Interviewer: What surface does this nanobody cover?

Designer: A mostly helical face toward the C-terminal end of a tetratricopeptide repeat protein from Pseudoalteromonas, where hydrophobic side chains mix with charged ones. Nothing here is measured: structures and binding effects alike are a model's predictions.

Interviewer: The target sequence is: MARVGRLYAKSSGREYPQDFDKARYWLDKAIEQGNTSAFYYYAKLYENGTFGKKDPVKAFEYYHQGAEAGNMTAMYFVYEGYRDGKGVAADQEKAQHVLDECAEKGGSLCSDLKRVLGNLNRNQ

The starting nanobody is: QVQLQESGGGLVQAGGSLRLSCAASGSISSFYELGWYRQAPGKQRELVAVIFKRLIKYADSVKGRFTISRDNAKNTVYLQMDSLRPEDTAVYYCNARRRDPEPENYWGQGTQVTVSS

Structure prediction before any mutation:
């Protein structure tokens, strides 16, 4: 369901010509059935302007909902939102807290970033 | 499935240079992390250099001497290693990570770099 919605958003060949109403329909159905990846896909579509104009505020709202539903990829993008002020006021303390929580909960992007940053600690 | 193949290792005298290549069997543009690790005999594998999204970082021990780069058109990651020291002697591994839609973590088989005094 979330993949079918993504396919319609991306214009995936003749079988899935671009159709934003169908993309929304299948993503909404996936959310109703507990597929947390649908929040992430929705957020990406708003972030990239696929439905029209880029909407970072709406993108952040969907990332946040995905994170609350346990999608750790979405939680990584909540971290980026607070770090860079994307769709939300920048807040480095909230960003650090979200990154730590995301990694603790098994988010691969989050733990990979913490490893990378840890190897680069300090110094010059 | 993506396969990673390292090349460019070998024996070099201290102060010399080597360039490692990591050729991927598929597109590398979708990976959020591309990196080089190394493992010397009797030591743990350690991160040497990494591209994480837009971020490029190096271990302190190689900063200023090594340069990581990528060529998306050739699906290849490079490690330029200059001013080599005997302590750089190790097997060097290429690593690539992405999520699409599930986590994918790929390693090459490694290439030996030996730096003689």
């Amino acid at each position: 369901m979330a993949r079918v919605g993504r396919l319609y958003a991306k214009s995936s060949g003749r079988e899935y010509p671009q159709d934003f109403d169908k993309a929304r329909y299948w993503l909404d159905k996936a959310i109703e059935q507990g597929n947390t990846s649908a929040f992430y896909y929705y957020a990406k579509l708003y972030e990239n302007g696929t439905f029209g104009k880029k909407d970072p505020v709406k993108a952040f709202e969907y990332y946040h909902q995905g994170a609350e539903a346990g999608n750790m990829t979405a939680m990584y993008f909540v971290y980026e939102g607070y770090r860079d002020g994307k769709g939300v006021a920048a807040d480095q303390e909230k960003a650090q807290h979200v990154l730590d929580e995301c990694a603790e909960k098994g988010g691969s992007l989050c733990s990979d970033l913490k490893r990378v940053l840890g190897n680069l600690n300090r110094n010059q | 499935q993506v396969q990673l193949q390292e090349s460019g290792g070998g024996l070099v005298q201290a102060g010399g240079s080597l360039r490692l290549s990591c050729a991927a069997s598929g597109s590398i543009s979708s990976f959020y992390e591309l990196g080089w690790y190394r493992q010397a005999p009797g030591k743990q594998r350690e991160l040497v250099a990494v591209i994480f999204k837009r971020l490029i970082k190096y271990a302190d021990s190689v900063k200023g001497r090594f340069t990581i780069s990528r060529d998306n058109a050739k699906n290849t990651v490079y490690l330029q290693m200059d001013s080599l020291r005997p302590e750089d002697t190790a097997v060097y591994y290429c690593n690539a990570r992405r999520r699409d839609p599930e986590p994918e973590n790929y390693w090459g088989q490694g290439t030996q770099v030996t730096v003689s005094s």

Numbering is sequential along each chain, with no antibody scheme. The first trial is E102G, in the binder's CDR3, where Glu102 has no steady contact with the target. Would it make a poorer binder?

Designer: No, it is predicted to be about as good. Glycine makes no lasting contact either, and the start remains the working design.

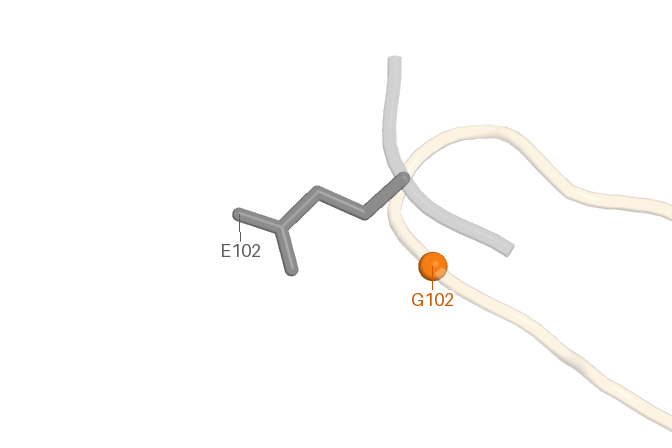
E102G, with no target residue near enough to draw; close-ups show old side chains gray, new ones orange and target residues blue. Dashes in these pictures mark polar contacts in a single prediction; only those that persist from model to model count as bonds in the text.

Interviewer: Leu55, in the binder's CDR2, grazes the target's Leu113 and Leu117. Is binding worse or better with L55A?

Designer: Neither, the model says, so we leave it out. Alanine loses those light contacts, which presumably contribute little. Elsewhere, binder Glu46 gains a hydrogen bond to target Asn123.

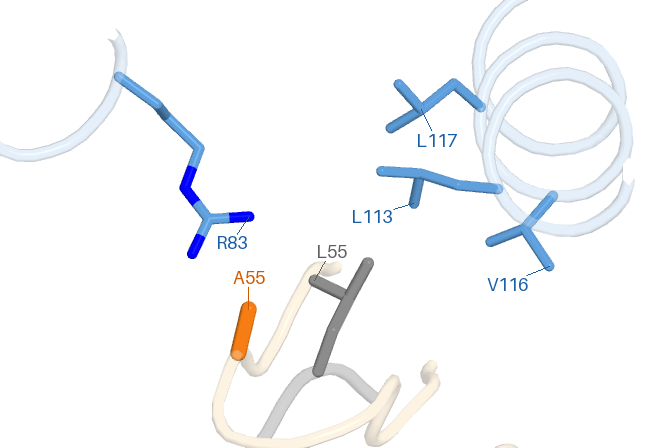
L55A beside target Arg83, Leu113, Val116 and Leu117.

Interviewer: How would L55Y, at that same lightly touching position, fare against the working design?

Designer: Likely worse. The model finds no reliable placement for the binder. The ring or its hydroxyl may fit poorly beside the target's leucines.

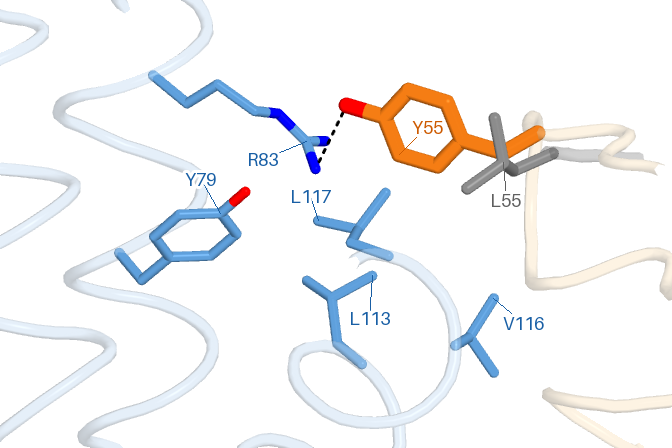
L55Y beside target Tyr79, Arg83, Leu113, Val116 and Leu117.

Interviewer: The binder's Val50, in CDR2, rests against target Val116. Which way does V50Y shift affinity?

Designer: Sharply downward in the prediction, with no dependable docking. Tyrosine is probably too bulky for a spot where two valines meet.

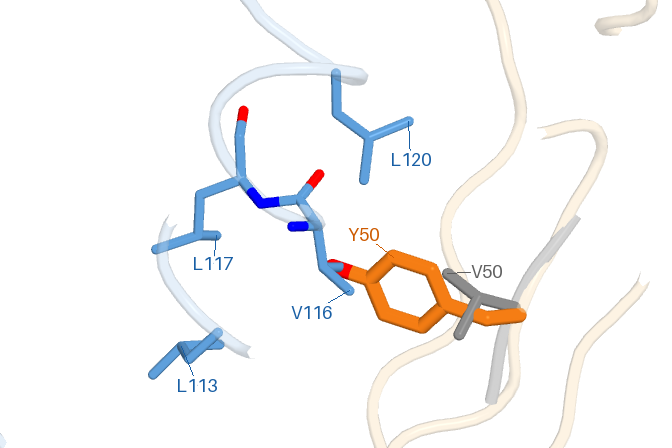
V50Y, laid onto the earlier pose, with target Leu113, Val116, Leu117 and Leu120.

Interviewer: The binder's Glu33, in CDR1, forms a salt bridge with target Arg115 while lying near the like-charged Asp112. Does E33M, together with V50S at the Val116 contact, sacrifice binding strength?

Designer: Yes, a great deal of predicted strength, and the complex becomes uncertain. Losing the salt bridge or making a hydrophobic contact polar could each hurt; this trial cannot separate them.

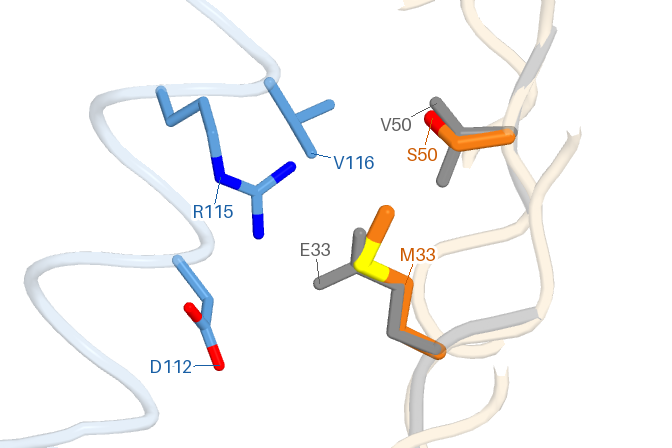
E33M and V50S, laid onto the earlier pose, with target Asp112, Arg115 and Val116.

Interviewer: Arg97, in the binder's CDR3, pairs with target Asp112 and sits near the positive Arg115. Is R97K affinity-enhancing, affinity-reducing or affinity-neutral?

Designer: Computed as neutral, so arginine stays. Lysine lies against Asp112 and keeps both the salt bridge and the like-charged neighbour. Either positive side chain seems to serve.

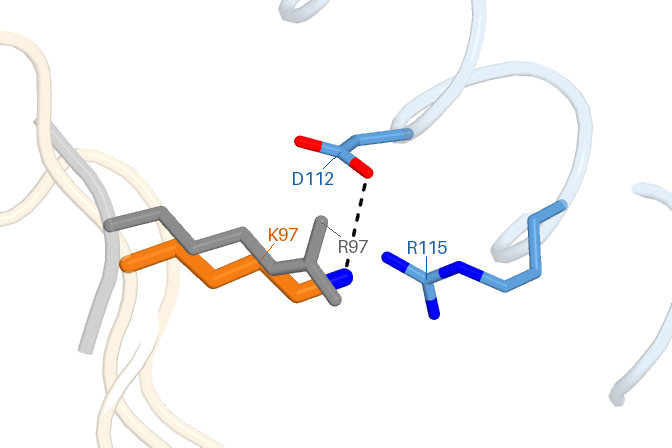
R97K with target Asp112 and Arg115.

Interviewer: Suppose L55F replaces the binder leucine that brushes Leu113 and Leu117. Would binding be poorer?

Designer: No, it is modelled as comparable, and we keep leucine. Phenylalanine settles against Leu113, while binder Tyr37 loses its hydrogen bond to target Arg115. Since this ring is tolerated, tyrosine's trouble may be its hydroxyl.

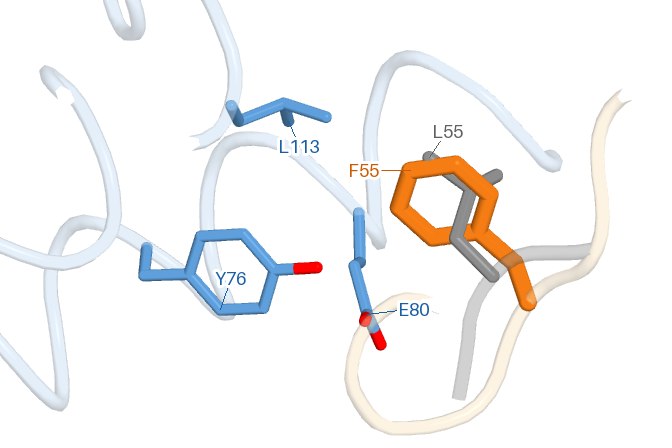
L55F, with the old binder laid onto the new pose, near target Tyr76, Glu80 and Leu113.

Interviewer: The binder's Phe52, in CDR2, presses against target Tyr76, Asp112 and Leu113. Is binding worse or better with F52M?

Designer: Much worse, by prediction, and the binder has no convincing position. Methionine is hydrophobic, but its flexible chain probably cannot replace a flat ring.

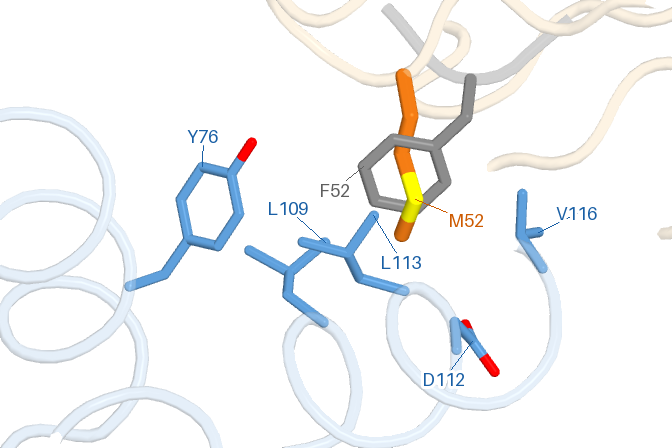
F52M among target Tyr76, Leu109, Asp112, Leu113 and Val116.

Interviewer: How would the binder fare with F52R at those same contacts?

Designer: Likely far worse than the working design, without a credible binding mode. Although Asp112 is nearby, a charge is probably costly in such hydrophobic surroundings.

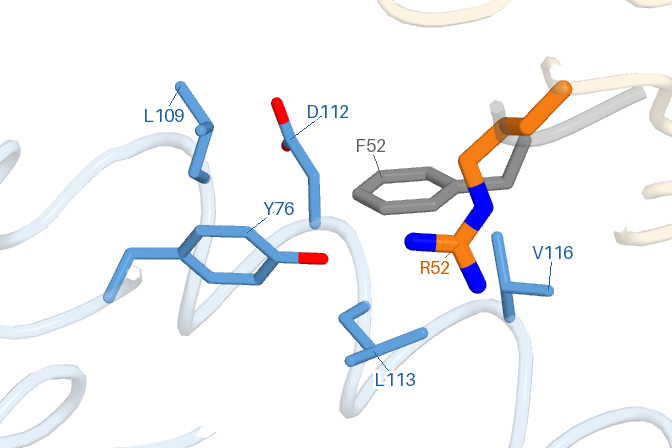
F52R, laid onto the earlier pose, among target Tyr76, Leu109, Asp112, Leu113 and Val116.

Interviewer: F52A trims that ring to a methyl group. Which direction does affinity take?

Designer: Predicted affinity drops steeply, and no trustworthy arrangement emerges. Alanine presumably leaves a gap against Tyr76 and Leu113.

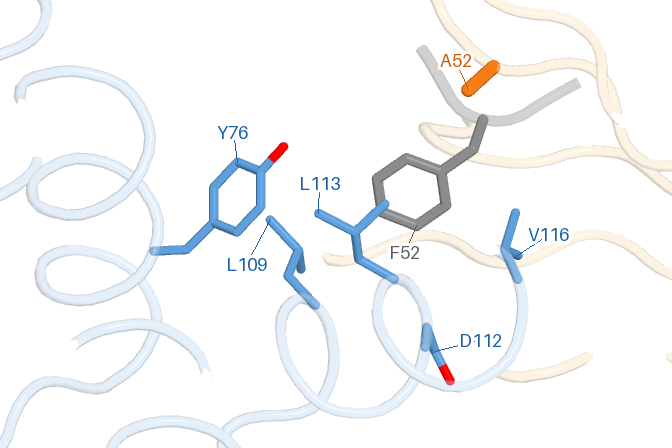
F52A, laid onto the earlier pose, among target Tyr76, Leu109, Asp112, Leu113 and Val116.

Interviewer: Tyr58, in the binder's CDR2, only just reaches target Leu120. Does Y58F cost binding strength?

Designer: No, computed strength is preserved, and the working design stands. Phenylalanine makes the same faint contact, so the hydroxyl appears dispensable.

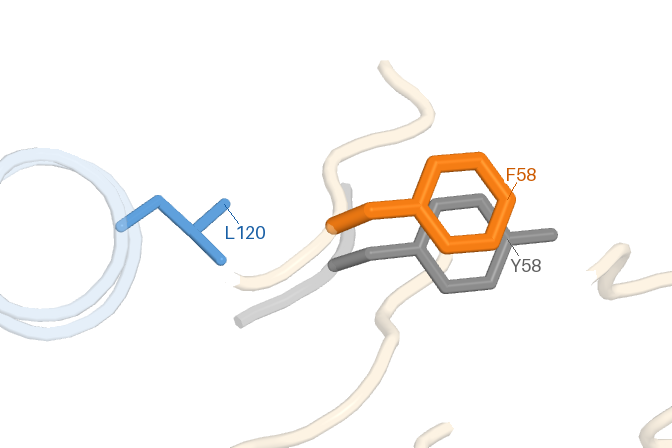
Y58F beside target Leu120.

Interviewer: How would you categorise F52I, replacing the binder's ring against Tyr76, Asp112 and Leu113?

Designer: Strongly affinity-reducing in the model, which cannot place the binder with confidence. Branched isoleucine suggests again that hydrophobicity without the ring's shape is insufficient.

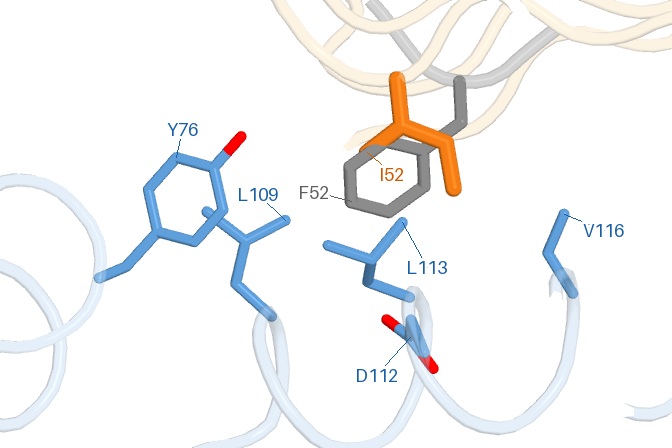
F52I among target Tyr76, Leu109, Asp112, Leu113 and Val116.

Interviewer: Suppose L55G removes the binder side chain that skims Leu113 and Leu117. Is that a poorer binder?

Designer: Yes, a far poorer one is predicted, with its docking in doubt. Alanine is tolerated, so lost contacts hardly explain it. Glycine may make the CDR2 loop too flexible.

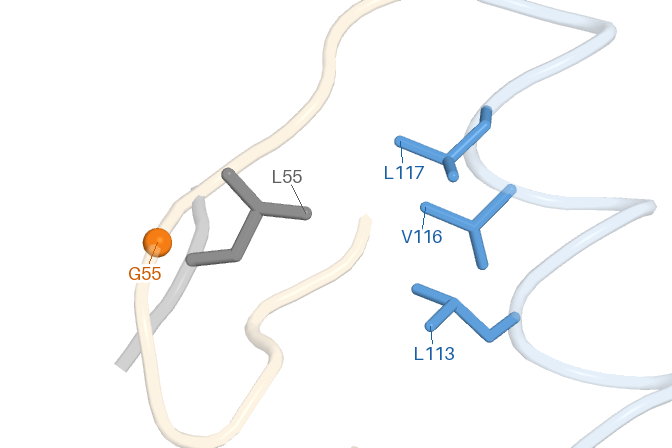
L55G, laid onto the earlier pose, with target Leu113, Val116 and Leu117.

Interviewer: E33S changes the binder glutamate that pairs with Arg115 near Asp112. Worse or better?

Designer: Worse, as computed, and the placement is unreliable. The salt bridge probably outweighs any repulsion from Asp112.

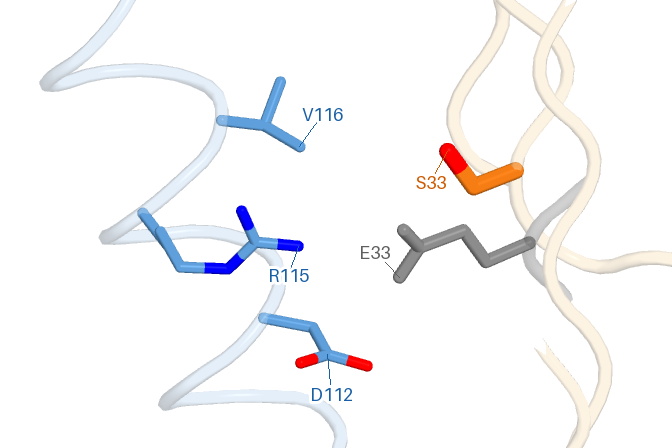
E33S with target Asp112, Arg115 and Val116.

Interviewer: Neither Glu102 nor Glu104, in the binder's CDR3, steadily touches the target. How would E102G with E104L fare?

Designer: Likely better, and this becomes the working design. Neither new residue makes a steady contact. Elsewhere, binder Glu33 meets target Val116 and binder Asp60 hydrogen-bonds to target Gln124, while the Tyr37 bond to Arg115 and the Arg97 bridge to Asp112 disappear. These shifts don't clearly explain the gain. E102G alone is neutral, so either E104L or the combination matters, perhaps through loop shape or charge.

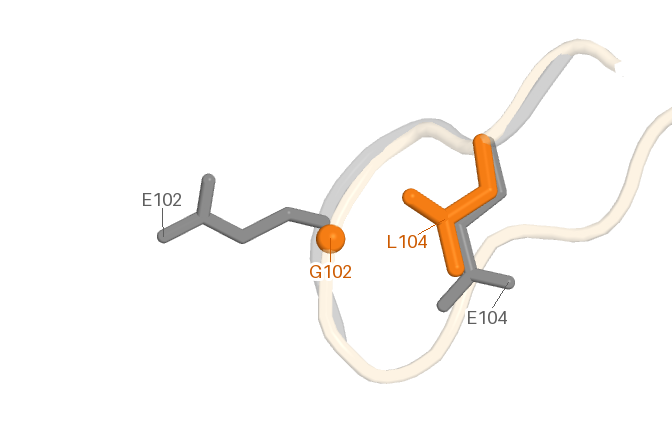
E102G and E104L, with the old binder laid onto the new pose and no target residue near enough to draw.

Interviewer: The binder's Phe52 now touches target Leu109 as well as Tyr76, Asp112 and Leu113. Which way does F52W move affinity?

Designer: Downward, the model predicts, so phenylalanine stays. Tryptophan hydrogen-bonds to Tyr76 and contacts Leu109, Asp112, Leu113 and Val116, but binder Asp60 loses its bond to Gln124. The larger ring may nudge the binder out of position despite its added contacts.

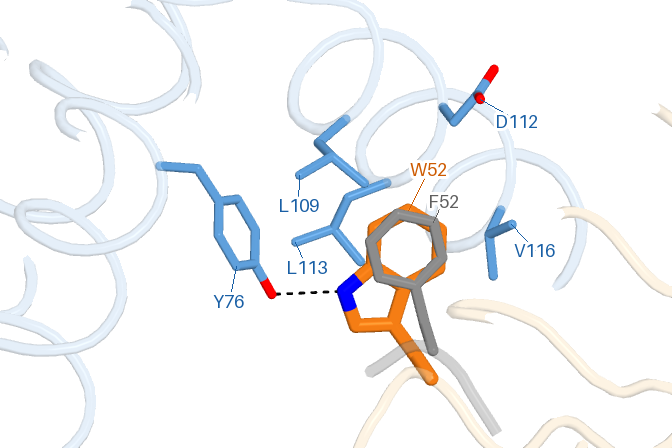
F52W among target Tyr76, Leu109, Asp112, Leu113 and Val116.

Interviewer: Lys53, in the binder's CDR2, leans on target Tyr76. Does K53L sacrifice strength?

Designer: No, predicted strength improves, and the mutation joins the working design. Leucine keeps the Tyr76 contact, probably offering the ring a hydrophobic partner without the cost of partly burying a charge.

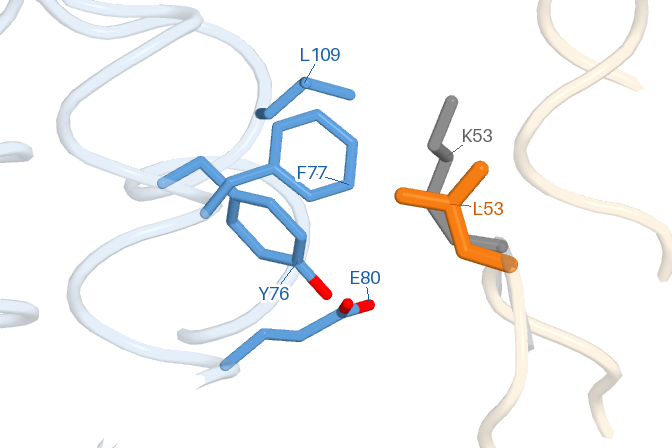
K53L with target Tyr76, Phe77, Glu80 and Leu109.

Interviewer: Lys57, also in the binder's CDR2, lies against target Leu120. How do you categorise K57M?

Designer: Affinity-enhancing by prediction, and it is carried forward. Methionine contacts both Leu120 and Leu113, where an uncharged chain plausibly fits better. Binder Leu53 and Arg54 also reach target Leu109 and Phe77, respectively, and binder Gln44 hydrogen-bonds to target Arg122. The binder loses Leu47's contact with Val116 and Arg99's hydrogen bond to Thr73.

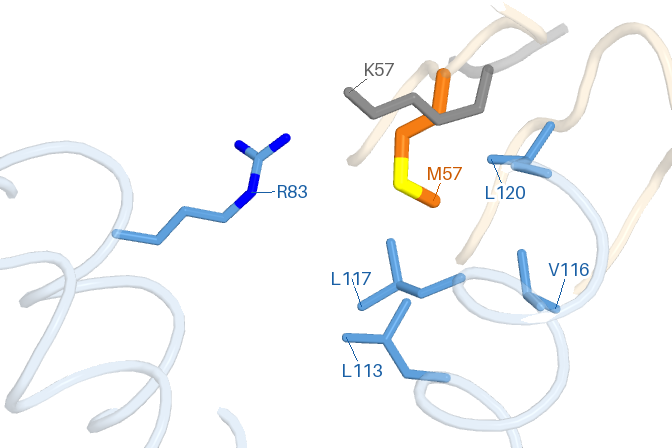
K57M with target Arg83, Leu113, Val116, Leu117 and Leu120.

Interviewer: Which design comes out best overall?

Designer: The one carrying K53L, K57M, E102G and E104L. It is predicted to bind far better than the start, with a confidently modelled interface.

Its sequence is: QVQLQESGGGLVQAGGSLRLSCAASGSISSFYELGWYRQAPGKQRELVAVIFLRLIMYADSVKGRFTISRDNAKNTVYLQMDSLRPEDTAVYYCNARRRDPGPLNYWGQGTQVTVSS

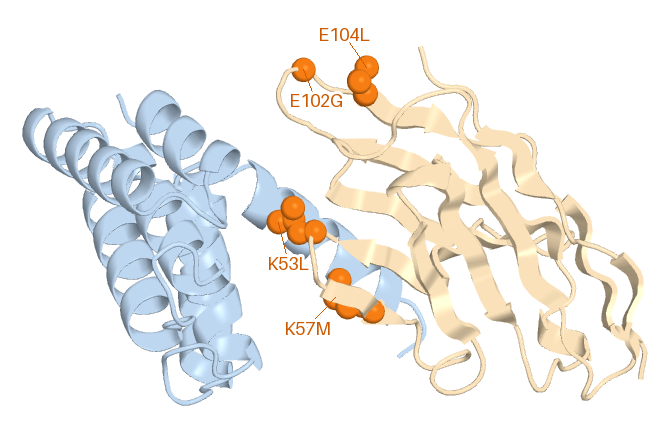
The final complex, target pale blue and binder pale orange, with side chains that differ from the start as orange spheres.

Interviewer: What does this target want from a binder?

Designer: The predictions favor hydrophobic CDR2 side chains over the target's Tyr76, Leu109, Leu113, Val116 and Leu120. Binder position 52 prefers phenylalanine to every replacement tried, with a compact valine beside it at 50. Leucine at 53 and methionine at 57 do better than lysines. Position 55 accepts alanine, leucine or phenylalanine.

Around that patch, the predictions favor complementary charges, especially binder Glu33 facing target Arg115. In the final model, binder Arg54 also pairs with target Glu47 and Glu80, and binder Arg99 with Asp112, though neither arginine is varied in these trials. In CDR3, glycine at 102 with leucine at 104 is preferred to two glutamates.

The changes to avoid, by these predictions, are replacing Phe52, putting a bulky tyrosine at 50, putting glycine or tyrosine at 55, and giving up the charge at 33.